User: The target is spore cortex-lytic enzyme, possibly just one domain of it: MKLSALLWMASVLPSHLADQTCLATTVYLEARSEPTIGQYAVAEVALRRRDRGMGGSNVCEVVSAPRQFAITTTPKDFEVTDLVAWTKAWKIAGDSINNWSLPKGERLVYVPQADHFATVAVAPAWSSKRVVRKIGDHAFYAVN

The starting design is a 63-residue minibinder: SPEFRRNREEFLRVLRARPPGSSELTEEEKRKLEKVFRSPGGSPEDLRLSFDLILEIVRVLNQ

Here is the predicted structure of the unmutated complex.
Amino acid sequence: MKLSALLWMASVLPSHLADQTCLATTVYLEARSEPTIGQYAVAEVALRRRDRGMGGSNVCEVVSAPRQFAITTTPKDFEVTDLVAWTKAWKIAGDSINNWSLPKGERLVYVPQADHFATVAVAPAWSSKRVVRKIGDHAFYAVN
Amino acid sequence: SPEFRRNREEFLRVLRARPPGSSELTEEEKRKLEKVFRSPGGSPEDLRLSFDLILEIVRVLNQ
């Protein structure tokens, strides 16, 4: 399934389905080879950004912000072919949205305050900020 | 809603009849899918069927 088909589908879905589609696509592109906790952590960063108004007020707007997540830097003809990884990302996205609908004190939190991540091999300009946690090939940062 | 479920079944009939090897939705499939989500809905069952529908689309487009 082409990334362009997923993005078109998200544009016609009701908001809760669109948000899960956008979040699952982001987890798949960013973290499908990462440990399960690392996939939850990527979803958590996107949801924290949404709650803070960073890049948008819903998940699809947040992950579509230019050059913030792989969904904007991946070619539109990219093929989503790993159904096992996609189904896992879909479940993680749903679980994460439900978890983030809970009161703050009841949420499971993997990367407290983290609103950025990068591969450990990359040192972005903000990588001197607080490292919250390293999981698999990712480091998670509290920049703001 | 009966309208939502009827439109969902019509879309699935067209989707499942497609030949394998295409990773794109056809214009007919797009029109029918839009009709599904314009239908009255929002019951817990209709919502569950909607999540299942998205997984089925991804599955079929990878055949």

Where do they meet?

Expert: All structures and binding effects here are computed, and none is measured. The site is largely hydrophobic: target helices supply W8, M9, V12, L17, L83, W86 and W90, and loops add M1, K2, L13, P14, E79 and V80. The binder covers it with a loop (S23 to L25), helix 2 (K30 to F37) and helix 3 (L47 to N62). Each step is compared with the parent sequence, the best design so far.

User: What does L33->R do in binder helix 2?

Expert: Predicted affinity decreases sharply. L33 lies against target W8 and M9, and with arginine no reliable complex emerges. A charged group is probably hard to accommodate on this nonpolar patch.

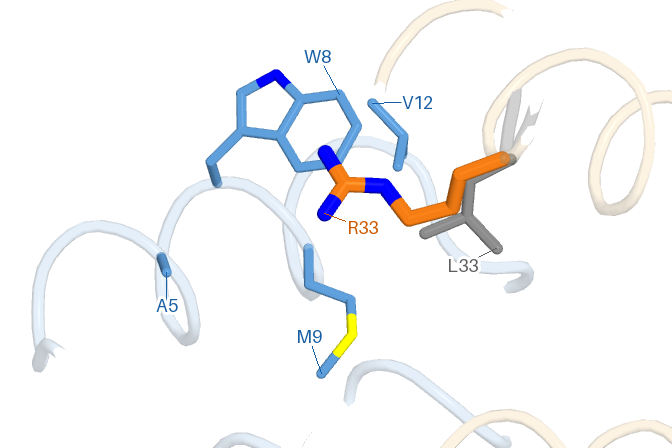
L33->R overlaid on the parent complex near target W8 and M9, with the old side chain gray, the new one orange and target residues blue. Each close-up shows one of several predicted models, with close polar atoms joined by dashes; only those that persist from model to model count as bonds in the text.

User: And L55->F in helix 3?

Expert: It is predicted to bind much worse. L55 touches target W86 and W90, while the variant has no dependable placement. Phenylalanine keeps the hydrophobic character, so its broad, rigid ring may be the difficulty.

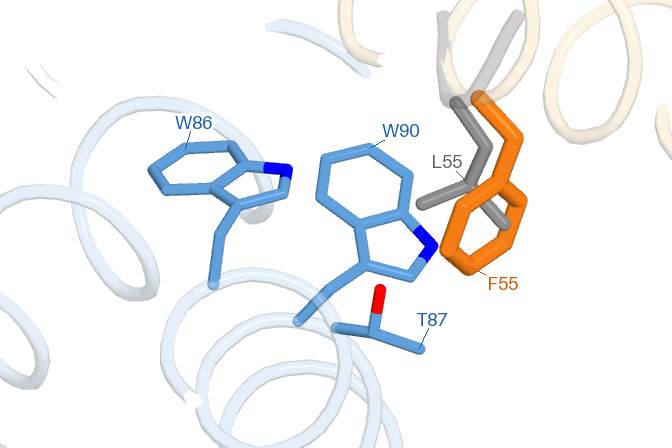
L55->F overlaid on the parent complex beside target W86, T87 and W90.

User: What about L55->D with V58->F?

Expert: The pair ranks far worse. Binder L55 meets target W86 and W90, and V58 meets M1 and W86; their replacements cannot be placed with certainty. Burying a charge or crowding in a ring could each be responsible.

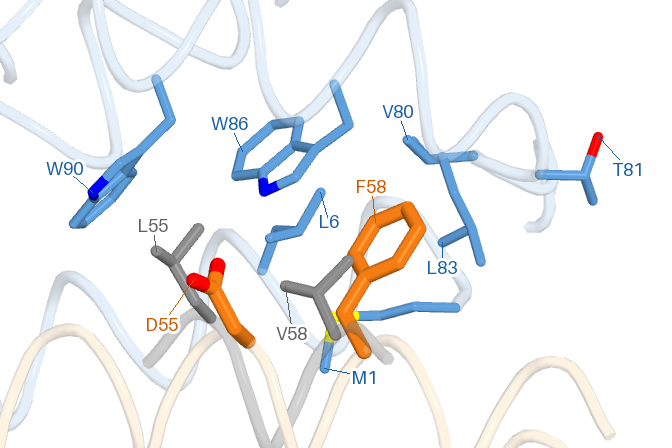
L55->D and V58->F near target M1, W86 and W90.

User: How does N62->S fare at the end of helix 3?

Expert: Predicted binding is improved, and this becomes the parent sequence. Like asparagine, serine hydrogen-bonds to the backbone of target M1 and V80 and touches L83. The gains are elsewhere: binder I57 reaches M1, L61 forms a backbone hydrogen bond with M1, and S23 rests against E79. A shorter side chain that keeps its hydrogen bonds may let the helix end settle closer.

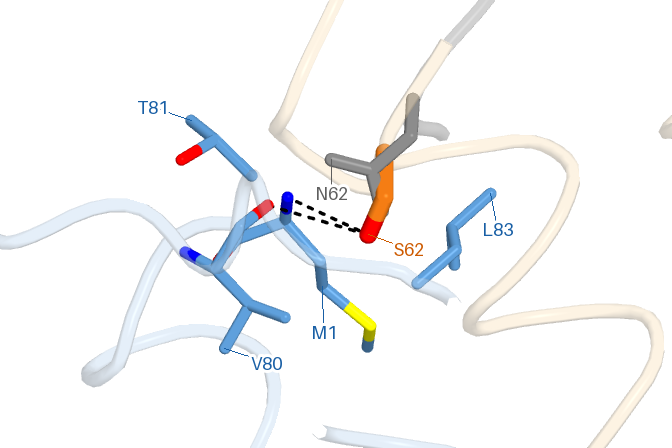
N62->S beside target M1, V80 and L83.

User: Next, K30->A with L61->H?

Expert: Predicted affinity falls a long way, with no trustworthy arrangement of the chains. In the parent sequence, binder K30 lies along target W8, and L61 touches and hydrogen-bonds to M1. Alanine lacks lysine's long carbon chain and histidine is more polar than leucine, so either could weaken nonpolar contact.

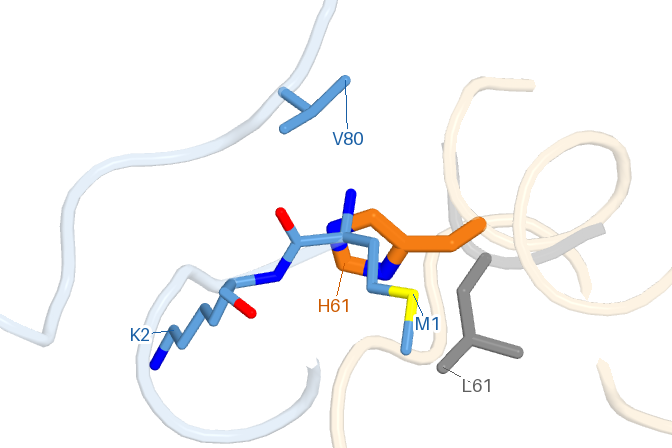
L61->H overlaid on the parent complex near target M1, K2 and V80.

User: What happens with F51->W and V58->Y?

Expert: The variant is predicted to bind far worse. Binder F51 contacts target H16, L17, Q20 and W90, and V58 contacts M1 and W86. The new binding mode is uncertain, though enlarging both side chains might hold helix 3 off the surface.

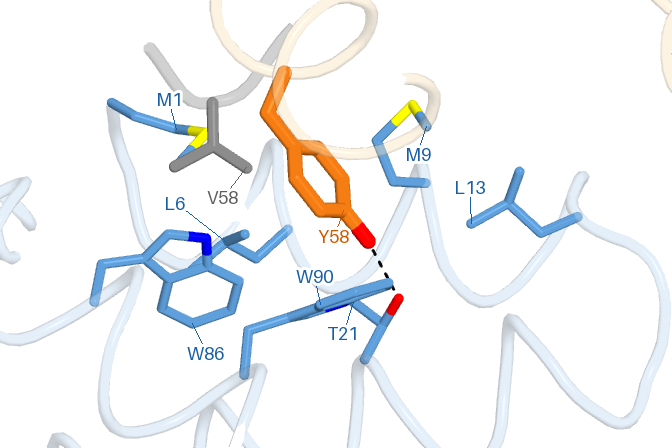
V58->Y among target M1, M9, W86 and W90.

User: And E24->I with Q63->M?

Expert: Predicted binding is greatly reduced, and no convincing complex forms. Binder E24, in the loop, makes a salt bridge with target K2, whereas the terminal Q63 only grazes L83. Losing the charge pair is a plausible cause, but neither edit is tested alone.

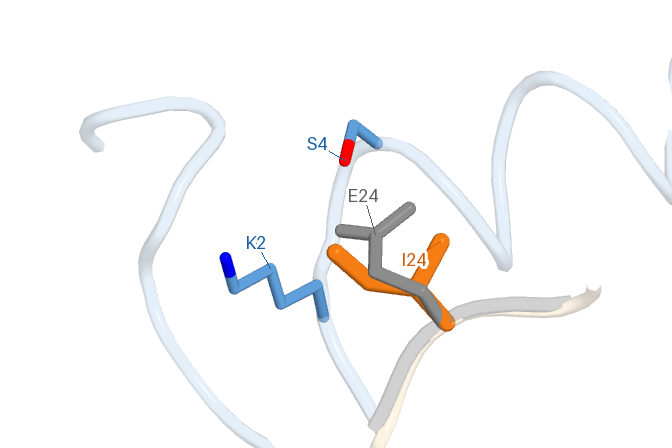
E24->I overlaid on the parent complex beside target K2 and S4.

User: What of L33->V with F51->M?

Expert: Predicted affinity increases, and both edits enter the parent sequence. Binder position 33 trades target M9 for W8. M51 keeps L17 and W90 but lets go of H16 and Q20, while binder L47 takes over from S50 against L17. Flexible methionine may fit more easily than a ring, although the contacts do not show which edit helps.

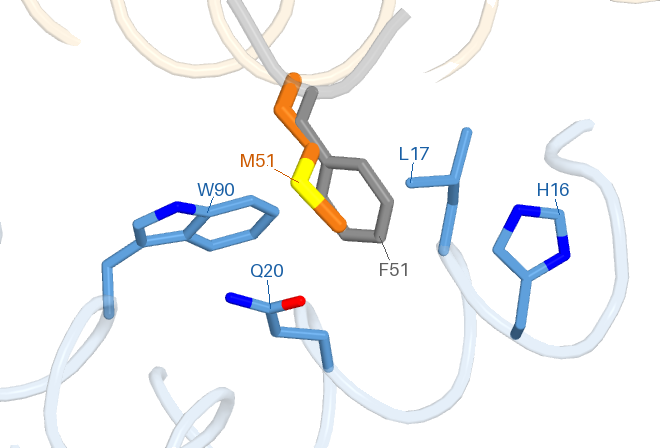
F51->M near target H16, L17, Q20 and W90.

User: How about L47->M with V58->A?

Expert: This ranks much worse, and the binder docks differently. Its position 47 moves from target H16 and L17 to T87 and W90, while position 58 leaves M1 and W86 and just brushes W8 and M9. Alanine may be too small to anchor the helix, but the methionine could also drive the shift.

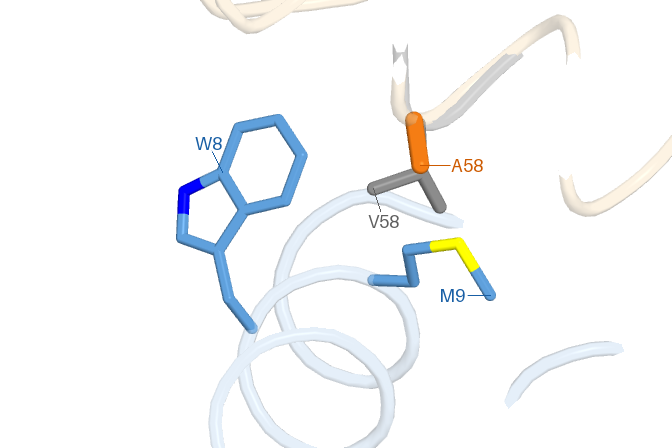
V58->A near target W8 and M9, with the parent binder overlaid on the new pose.

User: And M51->I with V58->W?

Expert: Predicted affinity drops steeply. Binder I51 loses target W90 and hardly reaches L17. W58 adds L6, M9, T21 and W90 to valine's partners, and binder L25 and V33 gain M9, but S23, E34 and I57 each give up a contact. The large ring may be displacing its neighbors; touching more residues need not mean fitting better.

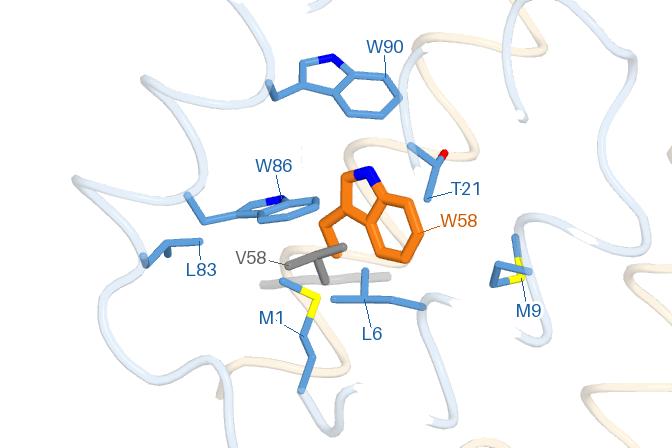
V58->W among target M1, L6, M9, T21, W86 and W90.

User: What do I54->M and S62->D do?

Expert: Together they rank far worse, leaving the binder's placement unresolved. Its I54 normally nestles among target L13, L17 and W90, and S62 bonds to the backbone of M1 and V80. Methionine changes the shape of a central contact, and aspartate cannot donate a hydrogen bond as serine does. Either might matter.

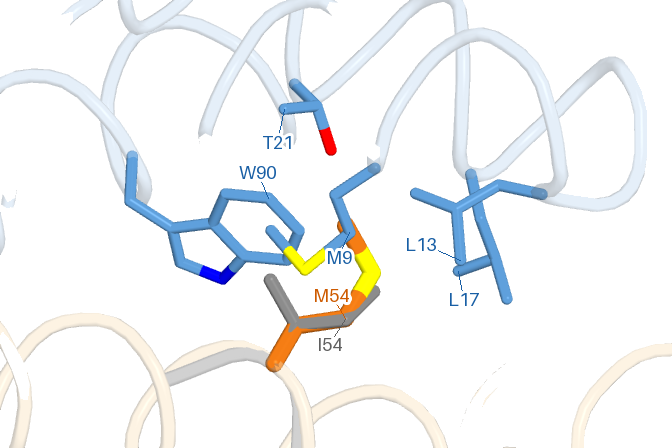
I54->M overlaid on the parent complex near target L13, L17 and W90.

User: Next, L25->N with K30->E?

Expert: Predicted binding is heavily reduced, and no reliable structure results. Both original binder residues lean on target W8. An amide and a shorter, acidic side chain probably offer its ring too little nonpolar surface.

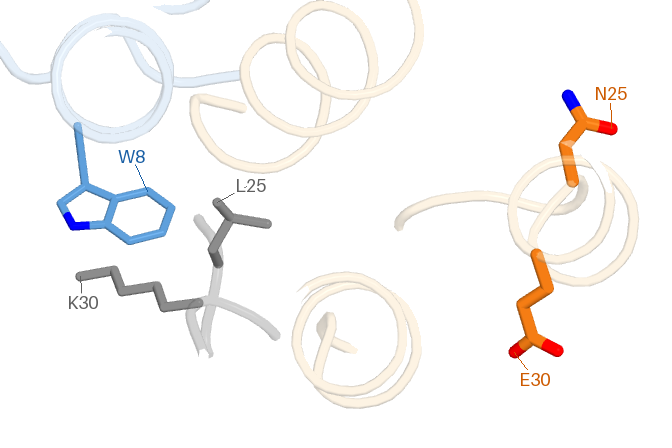
L25->N and K30->E overlaid on the parent complex around target W8.

User: What about S23->D with I54->F?

Expert: The design is predicted to bind much worse. Binder S23 hydrogen-bonds to target E79 and the K2 backbone; aspartate loses both bonds and puts its negative charge near E79. F54 gains M9, T21 and W86 but loses L17, and binder S62 no longer bonds to M1. Repulsion and crowding are both plausible.

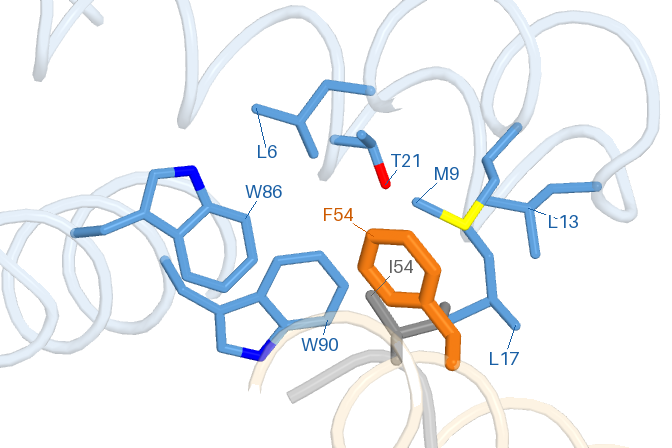
I54->F among target M9, L13, L17, T21, W86 and W90.

User: And L55->F with S62->G?

Expert: There is a large decrease in predicted affinity. Binder position 55 swaps target W90 for W86 and T87. G62 loses serine's hydrogen bonds and only skims M1, V80 and T81; binder R59 picks up L83, while E34 leaves W8. L55->F already ranks poorly alone, so glycine's share is unclear.

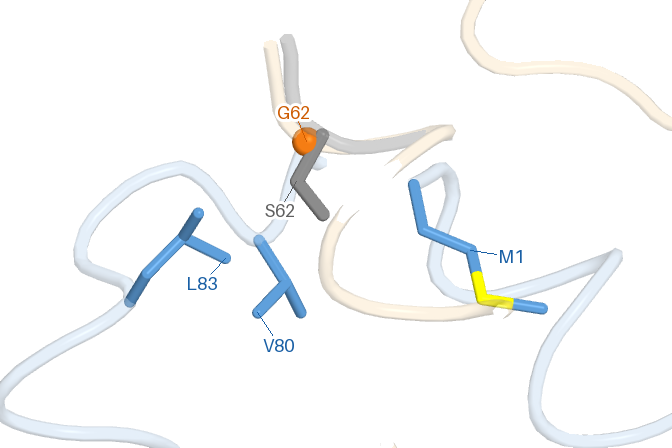
S62->G beside target M1, V80 and L83.

User: How do L25->F and V33->L fare?

Expert: They are predicted to bind better, and both join the parent sequence. Binder L25 touches only target W8, whereas F25 spans M1, A5, W8 and M9. Position 33, leucine again, still touches W8, and S23 loses some contact with E79. The ring plausibly fills spare nonpolar space, though its effect is not isolated.

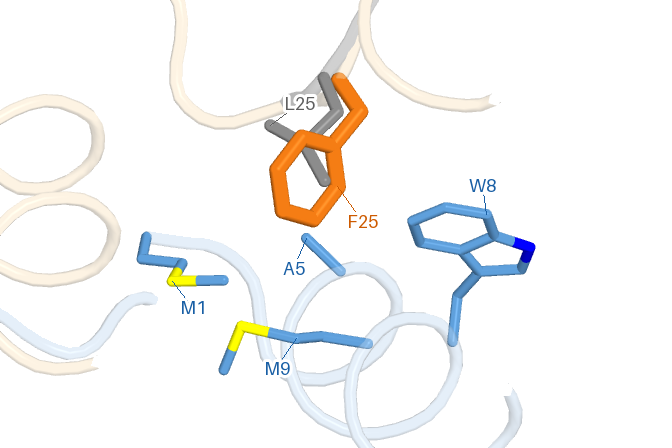
L25->F against target M1, A5, W8 and M9.

User: What does L55->I do?

Expert: Predicted binding is essentially unchanged, so the parent sequence keeps leucine. Both side chains touch target W90. The position appears to accept a different branching pattern at the same size, in contrast to phenylalanine.

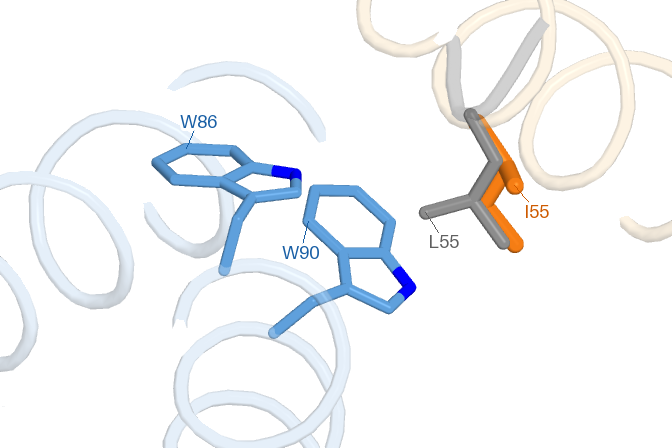
L55->I beside target W86 and W90.

User: And M51->S?

Expert: It ranks about the same, and methionine stays. Serine replaces nonpolar contact with target L17 and W90 by a hydrogen bond to W90. Binder F37 gains L17 as L47 loses it. These exchanges may balance, suggesting that position 51 does not need bulk.

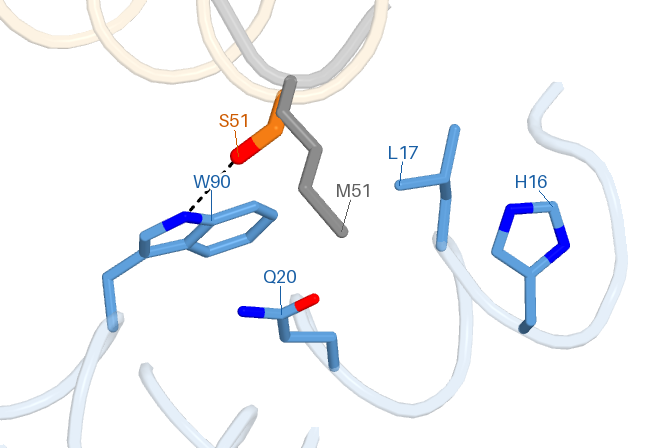
M51->S near target L17 and W90.

User: What about I54->Y?

Expert: Predicted affinity decreases greatly. Tyrosine keeps target L13 and W90, adds M9 and hydrogen-bonds to T21, but loses L17. Binder L33 gains M9, while L47 leaves L17 and I57 leaves M1. Those same losses accompany F54, suggesting that a ring here disturbs the seating of helix 3.

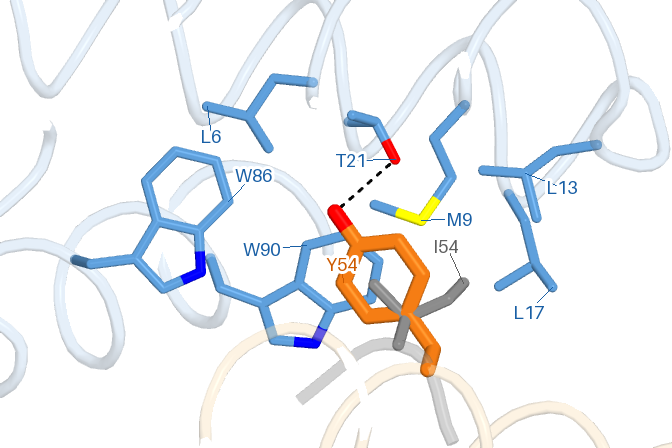
I54->Y among target M9, L13, L17, T21 and W90.

User: Which design is best overall?

Expert: The one carrying L25->F, F51->M and N62->S, which ranks far better than the start and has a confidently predicted interface: SPEFRRNREEFLRVLRARPPGSSEFTEEEKRKLEKVFRSPGGSPEDLRLSMDLILEIVRVLSQ

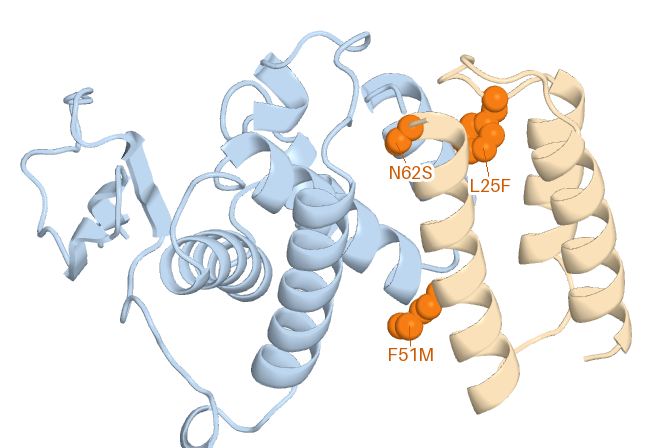
The final complex, with the target pale blue, the binder pale orange and side chains that differ from the start as orange spheres.

User: So what does this target want from a binder?

Expert: The predictions favor a closely fitted hydrophobic face with polar contacts at its edge. Around target W8, they favor aromatic F25, leucine or valine at binder position 33, and lysine at 30, with F37 covering target L13 and P14.

In binder helix 3, they favor medium aliphatic residues: I54 against target L13, L17 and W90, leucine or isoleucine at 55 against W90, and V58 against M1 and W86, with I57 and L61 also covering M1. Position 51 accepts methionine or serine. At the edge, the favored binder residues are S62 for the target's M1 and V80 backbone, S23 for E79, and E24 beside K2.

The clearest things to avoid, each shown by a single edit, are arginine at binder position 33, tyrosine at 54 and phenylalanine at 55. Paired edits also argue, less firmly, against resizing V58, putting polar groups at 25 or 61, or placing an acid near target E79.